Student: How does a binder hold on to a site where exposed aromatic rings lie beside charged side chains and an acidic loop? The target is an IPExxxVDY family protein from unclassified Bacteroidota, and the binder is a 93-residue minibinder.

Target sequence: MPRKHTLAYVSQEEYRVIAIISSLKDYRFTFFLNQVLGIDLIHYDDIAYARSGDVMCTYSWFCFHDAQLHTNYYLISNKHSGGALLATVKEADYLLLIKNLTDPDRVKQLVSDIRTITNVVTAFEVQPQSVKDMNALLDTNENHEMEQLMKK

Starting binder: SVLRRLAARLSGWNLGRLSDDPEQAYKPAEFRIQYELFALEPKPGDPEARAAYEAAEAEVERRLGELHEKLRAGEQSPEALVADLIEEFARAN

The predicted pose of the binder on its target:
């Protein structure tokens, strides 16, 4: 029986990550993000996560599944008084995780579109391989999604 | 009115997904109501529409504070409390 290492690296390769700096409140930012990207992120329960050696914190969590493209979008707040979700990009207010993006060149278009939103300071792609705890976050995210989708 | 339009926008929301935990129920409810209210923000240059919208914002903020208190009191389910609030918006002048 194979170990979980195969699942971990496959999960990371399926993801693209965009960090976003914006002072917009989450409902305003999410409204414009949905409009600009043509998606429908919906707020679910906050995701609980503990950075290595730290206290469990909760972060706002939004999800949308594109059934036509089989692409999943996850918007997660990065900031908490107990510490950033991803410390390597602690300046970002939001992280947009995208699973199974079928066109690899589309990430540049997504970043450009996000930068057109008024009061978005900037947005940039983060390489998942450059983040030490990325696999732990992605595993936590997939478990959280399963829990939210199993509700009614 | 702005509140009645808000209620119409909220009519498709699946309230059964709301958590039994008051804080877990409150945050998505506050977000969704604020999100749908923001969709009704009028264009610049219409002072009457702006004033009506700002009055609705103030009323929604007050009602969300009351919702939060009722959720923490735990006497009714989050689903029932939010459904009642939406119904009250639907009846607003």
């Amino acid at each position: 029986m194979p170990r979980k290492h195969t699942l971990a690296y496959v999960s990371q390769e399926e993801y693209r990550v965009i960090a976003i700096i914006s002072s917009l409140k989450d409902y305003r930012f999410t409204f414009f993000l949905n409009q600009v990207l043509g998606i429908d992120l919906i707020h679910y329960d906050d995701i609980a996560y503990a950075r290595s050696g730290d206290v469990m914190c909760t972060y706002s969590w939004f999800c949308f599944h594109d059934a036509q493209l089989h692409t999943n979008y996850y918007l997660i707040s990065n900031k908490h008084s107990g510490g950033a979700l991803l410390a390597t990009v602690k300046e970002a207010d939001y992280l947009l995780l995208i699973k199974n993006l079928t066109d690899p060149d589309r990430v540049k278009q997504l970043v450009s579109d996000i930068r057109t939103i008024t009061n978005v300071v900037t947005a940039f792609e983060v390489q998942p391989q450059s983040v030490k705890d990325m696999n732990a976050l992605l595993d936590t995210n997939e478990n959280h999604e399963m829990e939210q989708l199993m509700k009614k | 009115s702005v509140l009645r339009r808000l209620a119409a926008r909220l009519s498709g929301w699946n309230l059964g997904r709301l958590s039994d935990d008051p804080e877990q129920a409150y945050k998505p409810a506050e977000f969704r109501i604020q999100y749908e209210l923001f969709a009704l923000e009028p264009k610049p240059g219409d002072p009457e529409a702006r004033a009506a919208y700002e009055a609705a914002e103030a009323e929604v903020e007050r009602r969300l504070g009351e919702l939060h208190e009722k959720l923490r009191a735990g006497e009714q389910s989050p689903e029932a409390l939010v459904a009642d609030l939406i119904e009250e918006f639907a009846r607003a002048n």

Tutor: It has to cover the rings while leaving polar groups access to partners or water. The starting design lays its second helix across both regions. Every structure and binding verdict here comes from a computed model of the interface, with nothing measured. Each round edits the reference, meaning the best design so far.

Student: The opening round is Tyr35Met. Binder Tyr35 lies against target Thr30 and Phe31 and hydrogen-bonds to target Asn34. Could this cost some grip?

Tutor: Yes, the predicted grip loosens. Methionine keeps only target Phe31, suggesting that a flexible chain replaces neither the ring's breadth nor its hydroxyl.

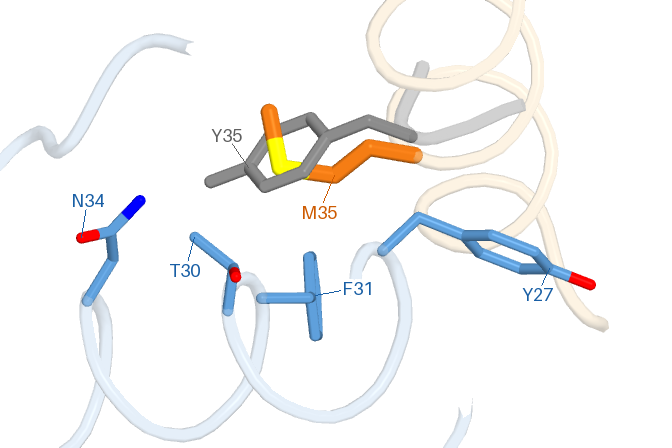
Tyr35Met is shown with the old side chain gray, the new one orange, and target Tyr27, Thr30, Phe31 and Asn34 blue. In every panel, a dashed line is a polar contact in that particular model; only those that persist from model to model count as bonds in the text.

Student: Binder Gln34 rests on target Tyr27. Which way does Gln34Ile shift affinity?

Tutor: Sharply downward, in the prediction. No reliable bound arrangement emerges, so contacts cannot explain it. Isoleucine branches close to the backbone, which may suit this helical position poorly.

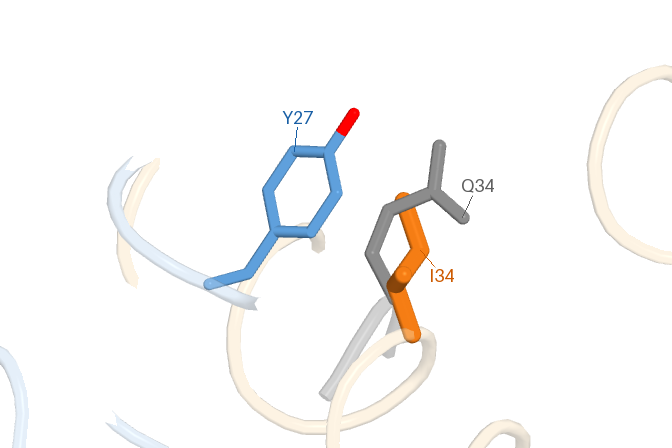
Gln34Ile is shown beside target Tyr27.

Student: Binder Phe31 nestles among target Asp26, Tyr27, Thr30, His43 and Phe62. True or false: Phe31Met weakens binding.

Tutor: True, it is predicted to be much weaker. The binder's placement becomes uncertain, but I infer that this pocket prefers a broad, rigid ring.

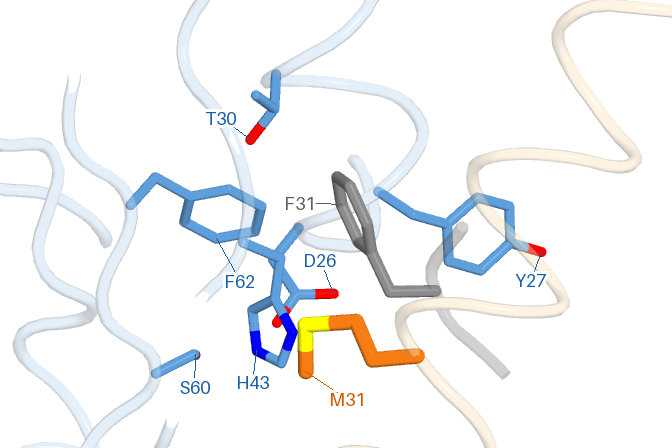
Phe31Met is shown among target Asp26, Tyr27, Thr30, His43, Ser60 and Phe62.

Student: Tyr35Phe removes the hydroxyl from the binder residue that bonds to target Asn34. Does that make it stickier?

Tutor: No, far less sticky in the model. The ring still meets target Thr30 and Phe31, but the hydrogen bond is gone, and binder Gln24 loses its contact with target Asp45. The hydroxyl appears to matter greatly.

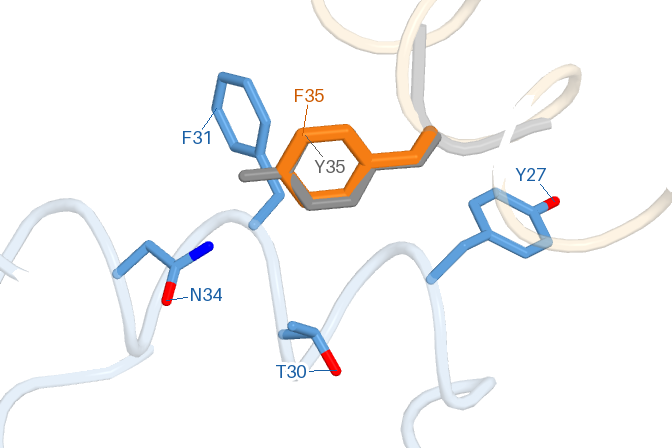
Tyr35Phe is shown with target Tyr27, Thr30, Phe31 and Asn34.

Student: Could Gln34Val, replacing the glutamine against target Tyr27, loosen the binder's hold?

Tutor: Yes, the computed hold loosens greatly. Valine still touches that tyrosine, so lost contact is not the explanation. Like isoleucine, it is nonpolar and branches early, and either feature may be unwelcome.

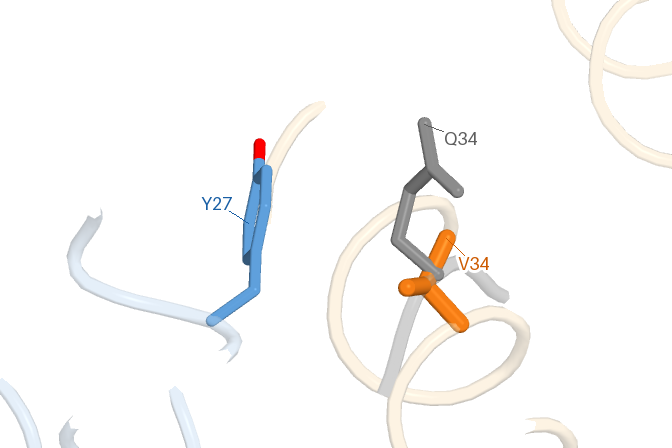
Gln34Val is shown next to target Tyr27.

Student: Binder Phe38 sits against target Tyr27, Arg28, Phe31 and Phe32. Where does Phe38Tyr move affinity?

Tutor: Downward; predicted affinity drops. The neighbours stay the same, so the reason is unclear. Perhaps the added hydroxyl sheds water without finding a partner.

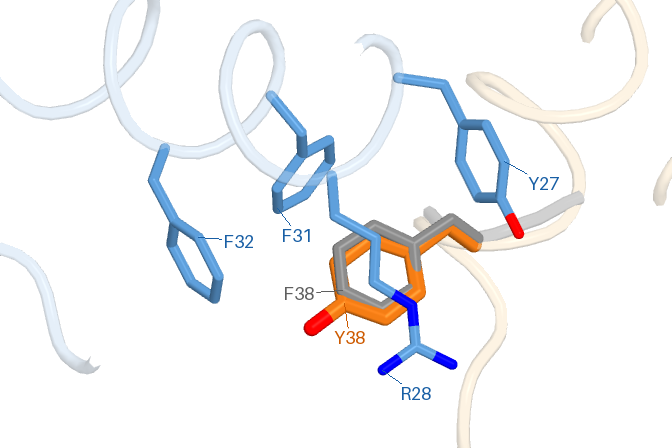
Phe38Tyr is shown among target Tyr27, Arg28, Phe31 and Phe32.

Student: True or false: Phe38Glu, replacing that same ring beside target Arg28 and its aromatic neighbours, weakens binding.

Tutor: True, modelled binding weakens severely. Glutamate forms a salt bridge with target Arg28 and keeps target Phe31 and Phe32, but loses target Tyr27. Binder Gln24 also lets go of target Asp45 and the Asp46 backbone, and binder Pro28 leaves target His43. A charge pair apparently cannot repay the loss of aromatic packing.

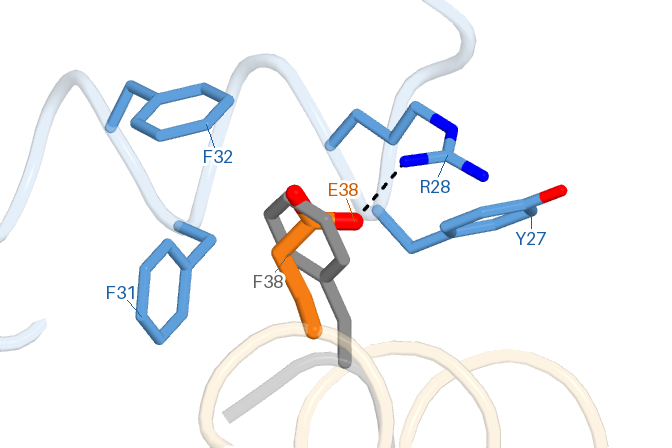
Phe38Glu is shown with target Tyr27, Arg28, Phe31 and Phe32.

Student: Ser19, in a binder loop, only grazes target Asp45. Does Ser19Ala make the binder stickier?

Tutor: No, it is expected to be less sticky. Alanine makes no lasting target contact. Binder Lys27 gains a hydrogen bond to target Ser60, but binder Gln24 loses target Asp45 and the Asp46 backbone, and binder Phe38 loses target Tyr27. The serine may help shape the loop and so position the helix.

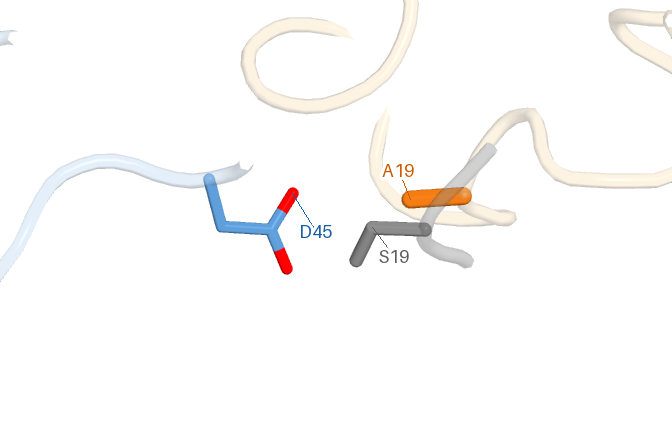
Ser19Ala is shown near target Asp45.

Student: Could Gln34Arg cost some grip where the glutamine leans on target Tyr27?

Tutor: No, the predicted grip tightens, and this design becomes the reference. Arginine touches the same tyrosine, so the contacts alone do not say why. Like glutamine, and unlike valine or isoleucine, it has a flexible stem and a polar tip, and its positive charge may attract the electron-rich ring.

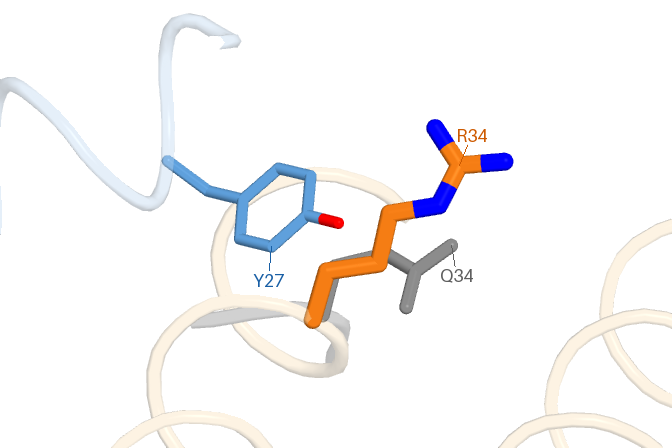
Gln34Arg is shown beside target Tyr27.

Student: With binder Arg34 carried forward, which way does Tyr35Asp shift affinity? The tyrosine contacts target Thr30, Phe31 and Asn34.

Tutor: Steeply downward, by prediction, and the model settles on no dependable complex. Aspartate is probably too short to stand in for tyrosine, and it would bring charge near a nonpolar ring.

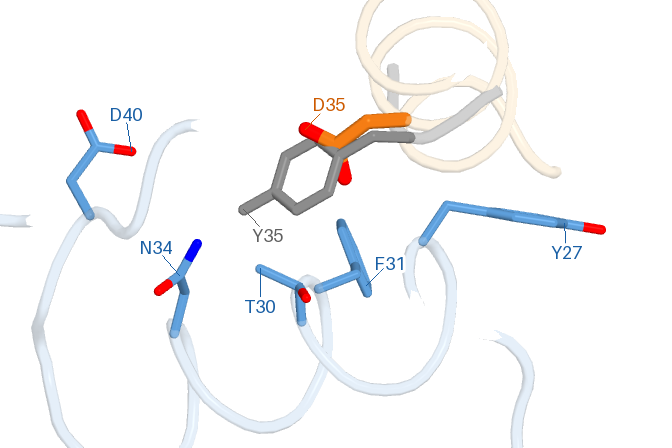
Tyr35Asp is shown with target Tyr27, Thr30, Phe31, Asn34 and Asp40.

Student: Binder Ala39, further along the helix, touches target Phe31. True or false: Ala39Glu weakens binding.

Tutor: True, computed binding weakens. Glutamate retains the contact, but a larger, charged group probably fits against that ring less comfortably than a methyl.

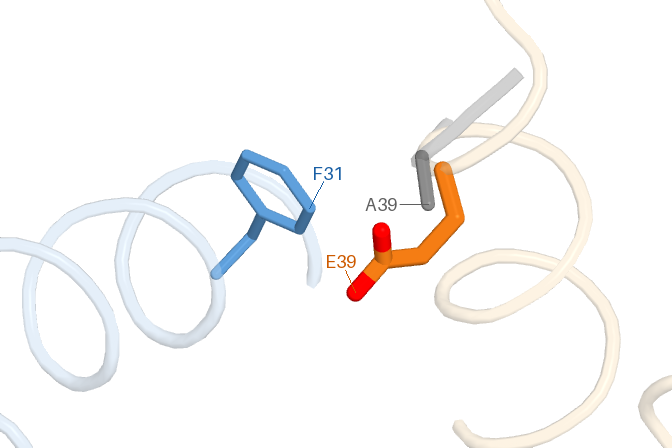
Ala39Glu is shown beside target Phe31.

Student: This round repeats Tyr35Phe, now alongside binder Arg34. Does trimming the tyrosine that bonds to target Asn34 make this version stickier?

Tutor: No, it is again predicted to be far less sticky. Phenylalanine touches target Tyr27 as well as Thr30 and Phe31, yet lacks the hydrogen bond. A large loss in both backgrounds strengthens the case for the hydroxyl.

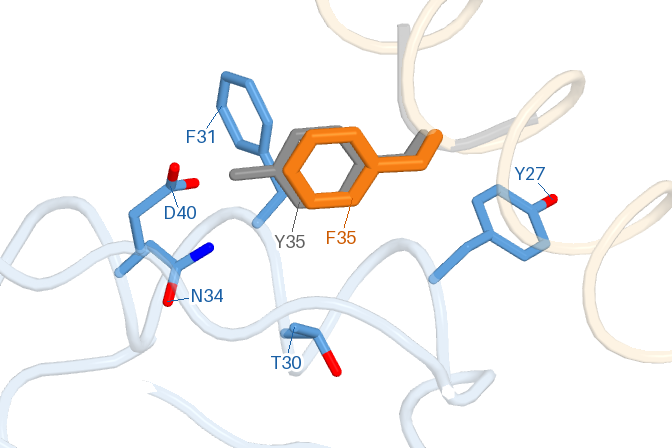
Tyr35Phe is shown among target Tyr27, Thr30, Phe31, Asn34 and Asp40.

Student: Could Tyr35Gly cost grip by removing the side chain that spans target Thr30, Phe31 and Asn34?

Tutor: Yes, the modelled grip slackens greatly. Glycine merely brushes target Tyr27 and Phe31. Losing both packing and the hydrogen bond is the likely cause, and glycine may also destabilize the helix.

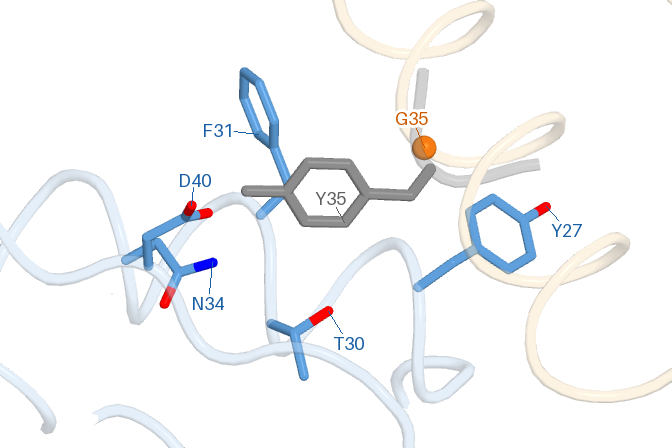
Tyr35Gly is shown with target Tyr27, Thr30, Phe31, Asn34 and Asp40.

Student: What does Phe31Ile do to affinity? The binder's ring reaches target Asp26, Tyr27, Thr30, His43 and Phe62.

Tutor: Predicted affinity falls a long way. Isoleucine keeps only target His43 and Phe62, and binder Pro28 loses target His43. Together with the methionine result, this suggests that hydrophobicity is not enough without the ring's shape.

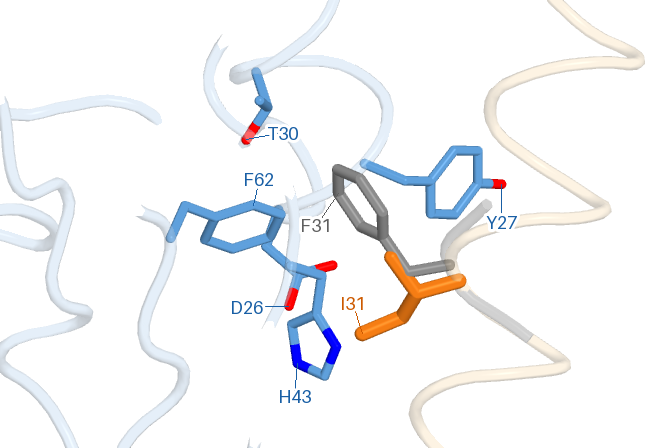
Phe31Ile is shown among target Asp26, Tyr27, Thr30, His43 and Phe62.

Student: In the reference, Pro28 in the binder's second helix touches target His43. True or false: Pro28Val weakens binding.

Tutor: False, it is predicted to bind more strongly, and the edit joins the reference. Valine keeps target His43, while binder Gln24 gains packing and a further hydrogen bond with target Asp46. Replacing proline restores a backbone NH, which may let the helix settle better against the acidic loop.

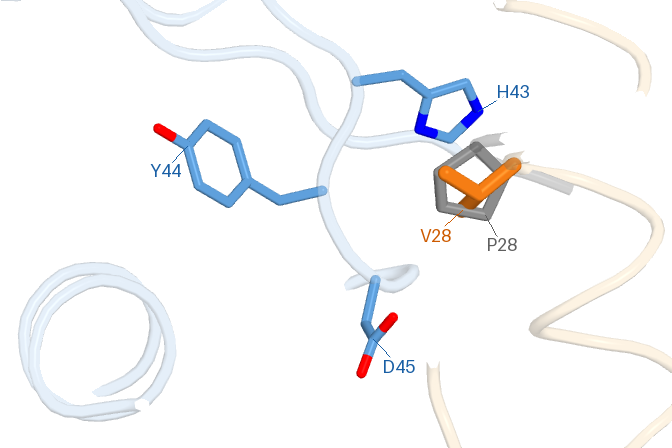
Pro28Val is shown with target His43, Tyr44 and Asp45.

Student: Does Ala39Leu, enlarging the alanine against target Phe31, make this reference stickier?

Tutor: No, much less sticky in the prediction. Leucine still touches that ring, but the backbone hydrogen bond from binder Gly16 to target Lys152 disappears. Since glutamate also fares worse here, extra bulk may be nudging the binder out of place.

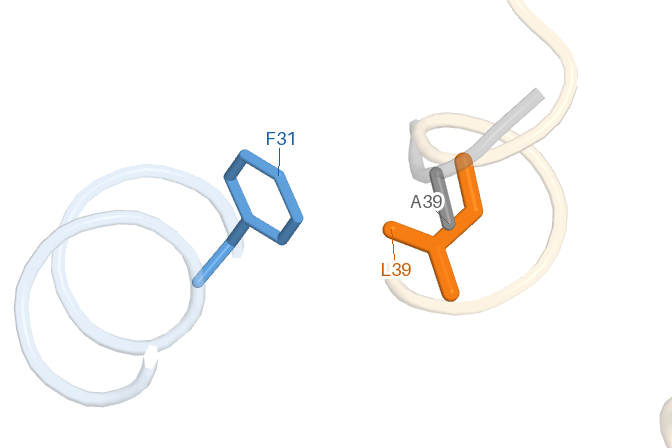
Ala39Leu is shown next to target Phe31.

Student: Which design comes out best overall?

Tutor: The one carrying Gln34Arg + Pro28Val. It is predicted to bind far better than the start, with a confidently modelled interface.

Final binder: SVLRRLAARLSGWNLGRLSDDPEQAYKVAEFRIRYELFALEPKPGDPEARAAYEAAEAEVERRLGELHEKLRAGEQSPEALVADLIEEFARAN

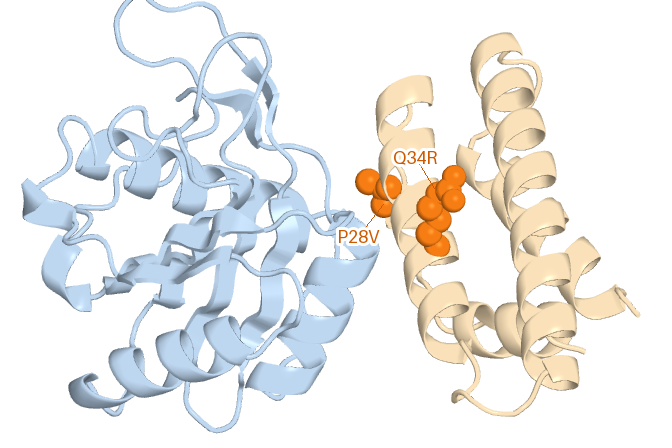
The whole final complex is shown with the target pale blue, the binder pale orange, and the side chains from Gln34Arg + Pro28Val as orange spheres.

Student: So what does this target want from a binder?

Tutor: The predictions favor a helix with an aromatic face. Binder Phe31 fills the pocket between the target's helix and its His43 and Phe62. Binder Tyr35 covers target Thr30 and Phe31 while bonding to target Asn34, and binder Phe38 meets the target's aromatic cluster. Around these, the favored binder residues are arginine at 34 against target Tyr27, valine over proline at 28, a small alanine at 39, and serine at loop position 19. Binder Gln24 and Lys27 supply hydrogen bonds and a salt bridge to target Asp46, though no round tests them directly.

The predictions argue against replacing the binder's rings with nonaromatic side chains, removing the hydroxyl at 35 or adding one at 38, placing early-branching nonpolar residues at 34, and adding bulk at 39. They also disfavor acidic residues at binder positions 35, 38 and 39, even where a salt bridge forms.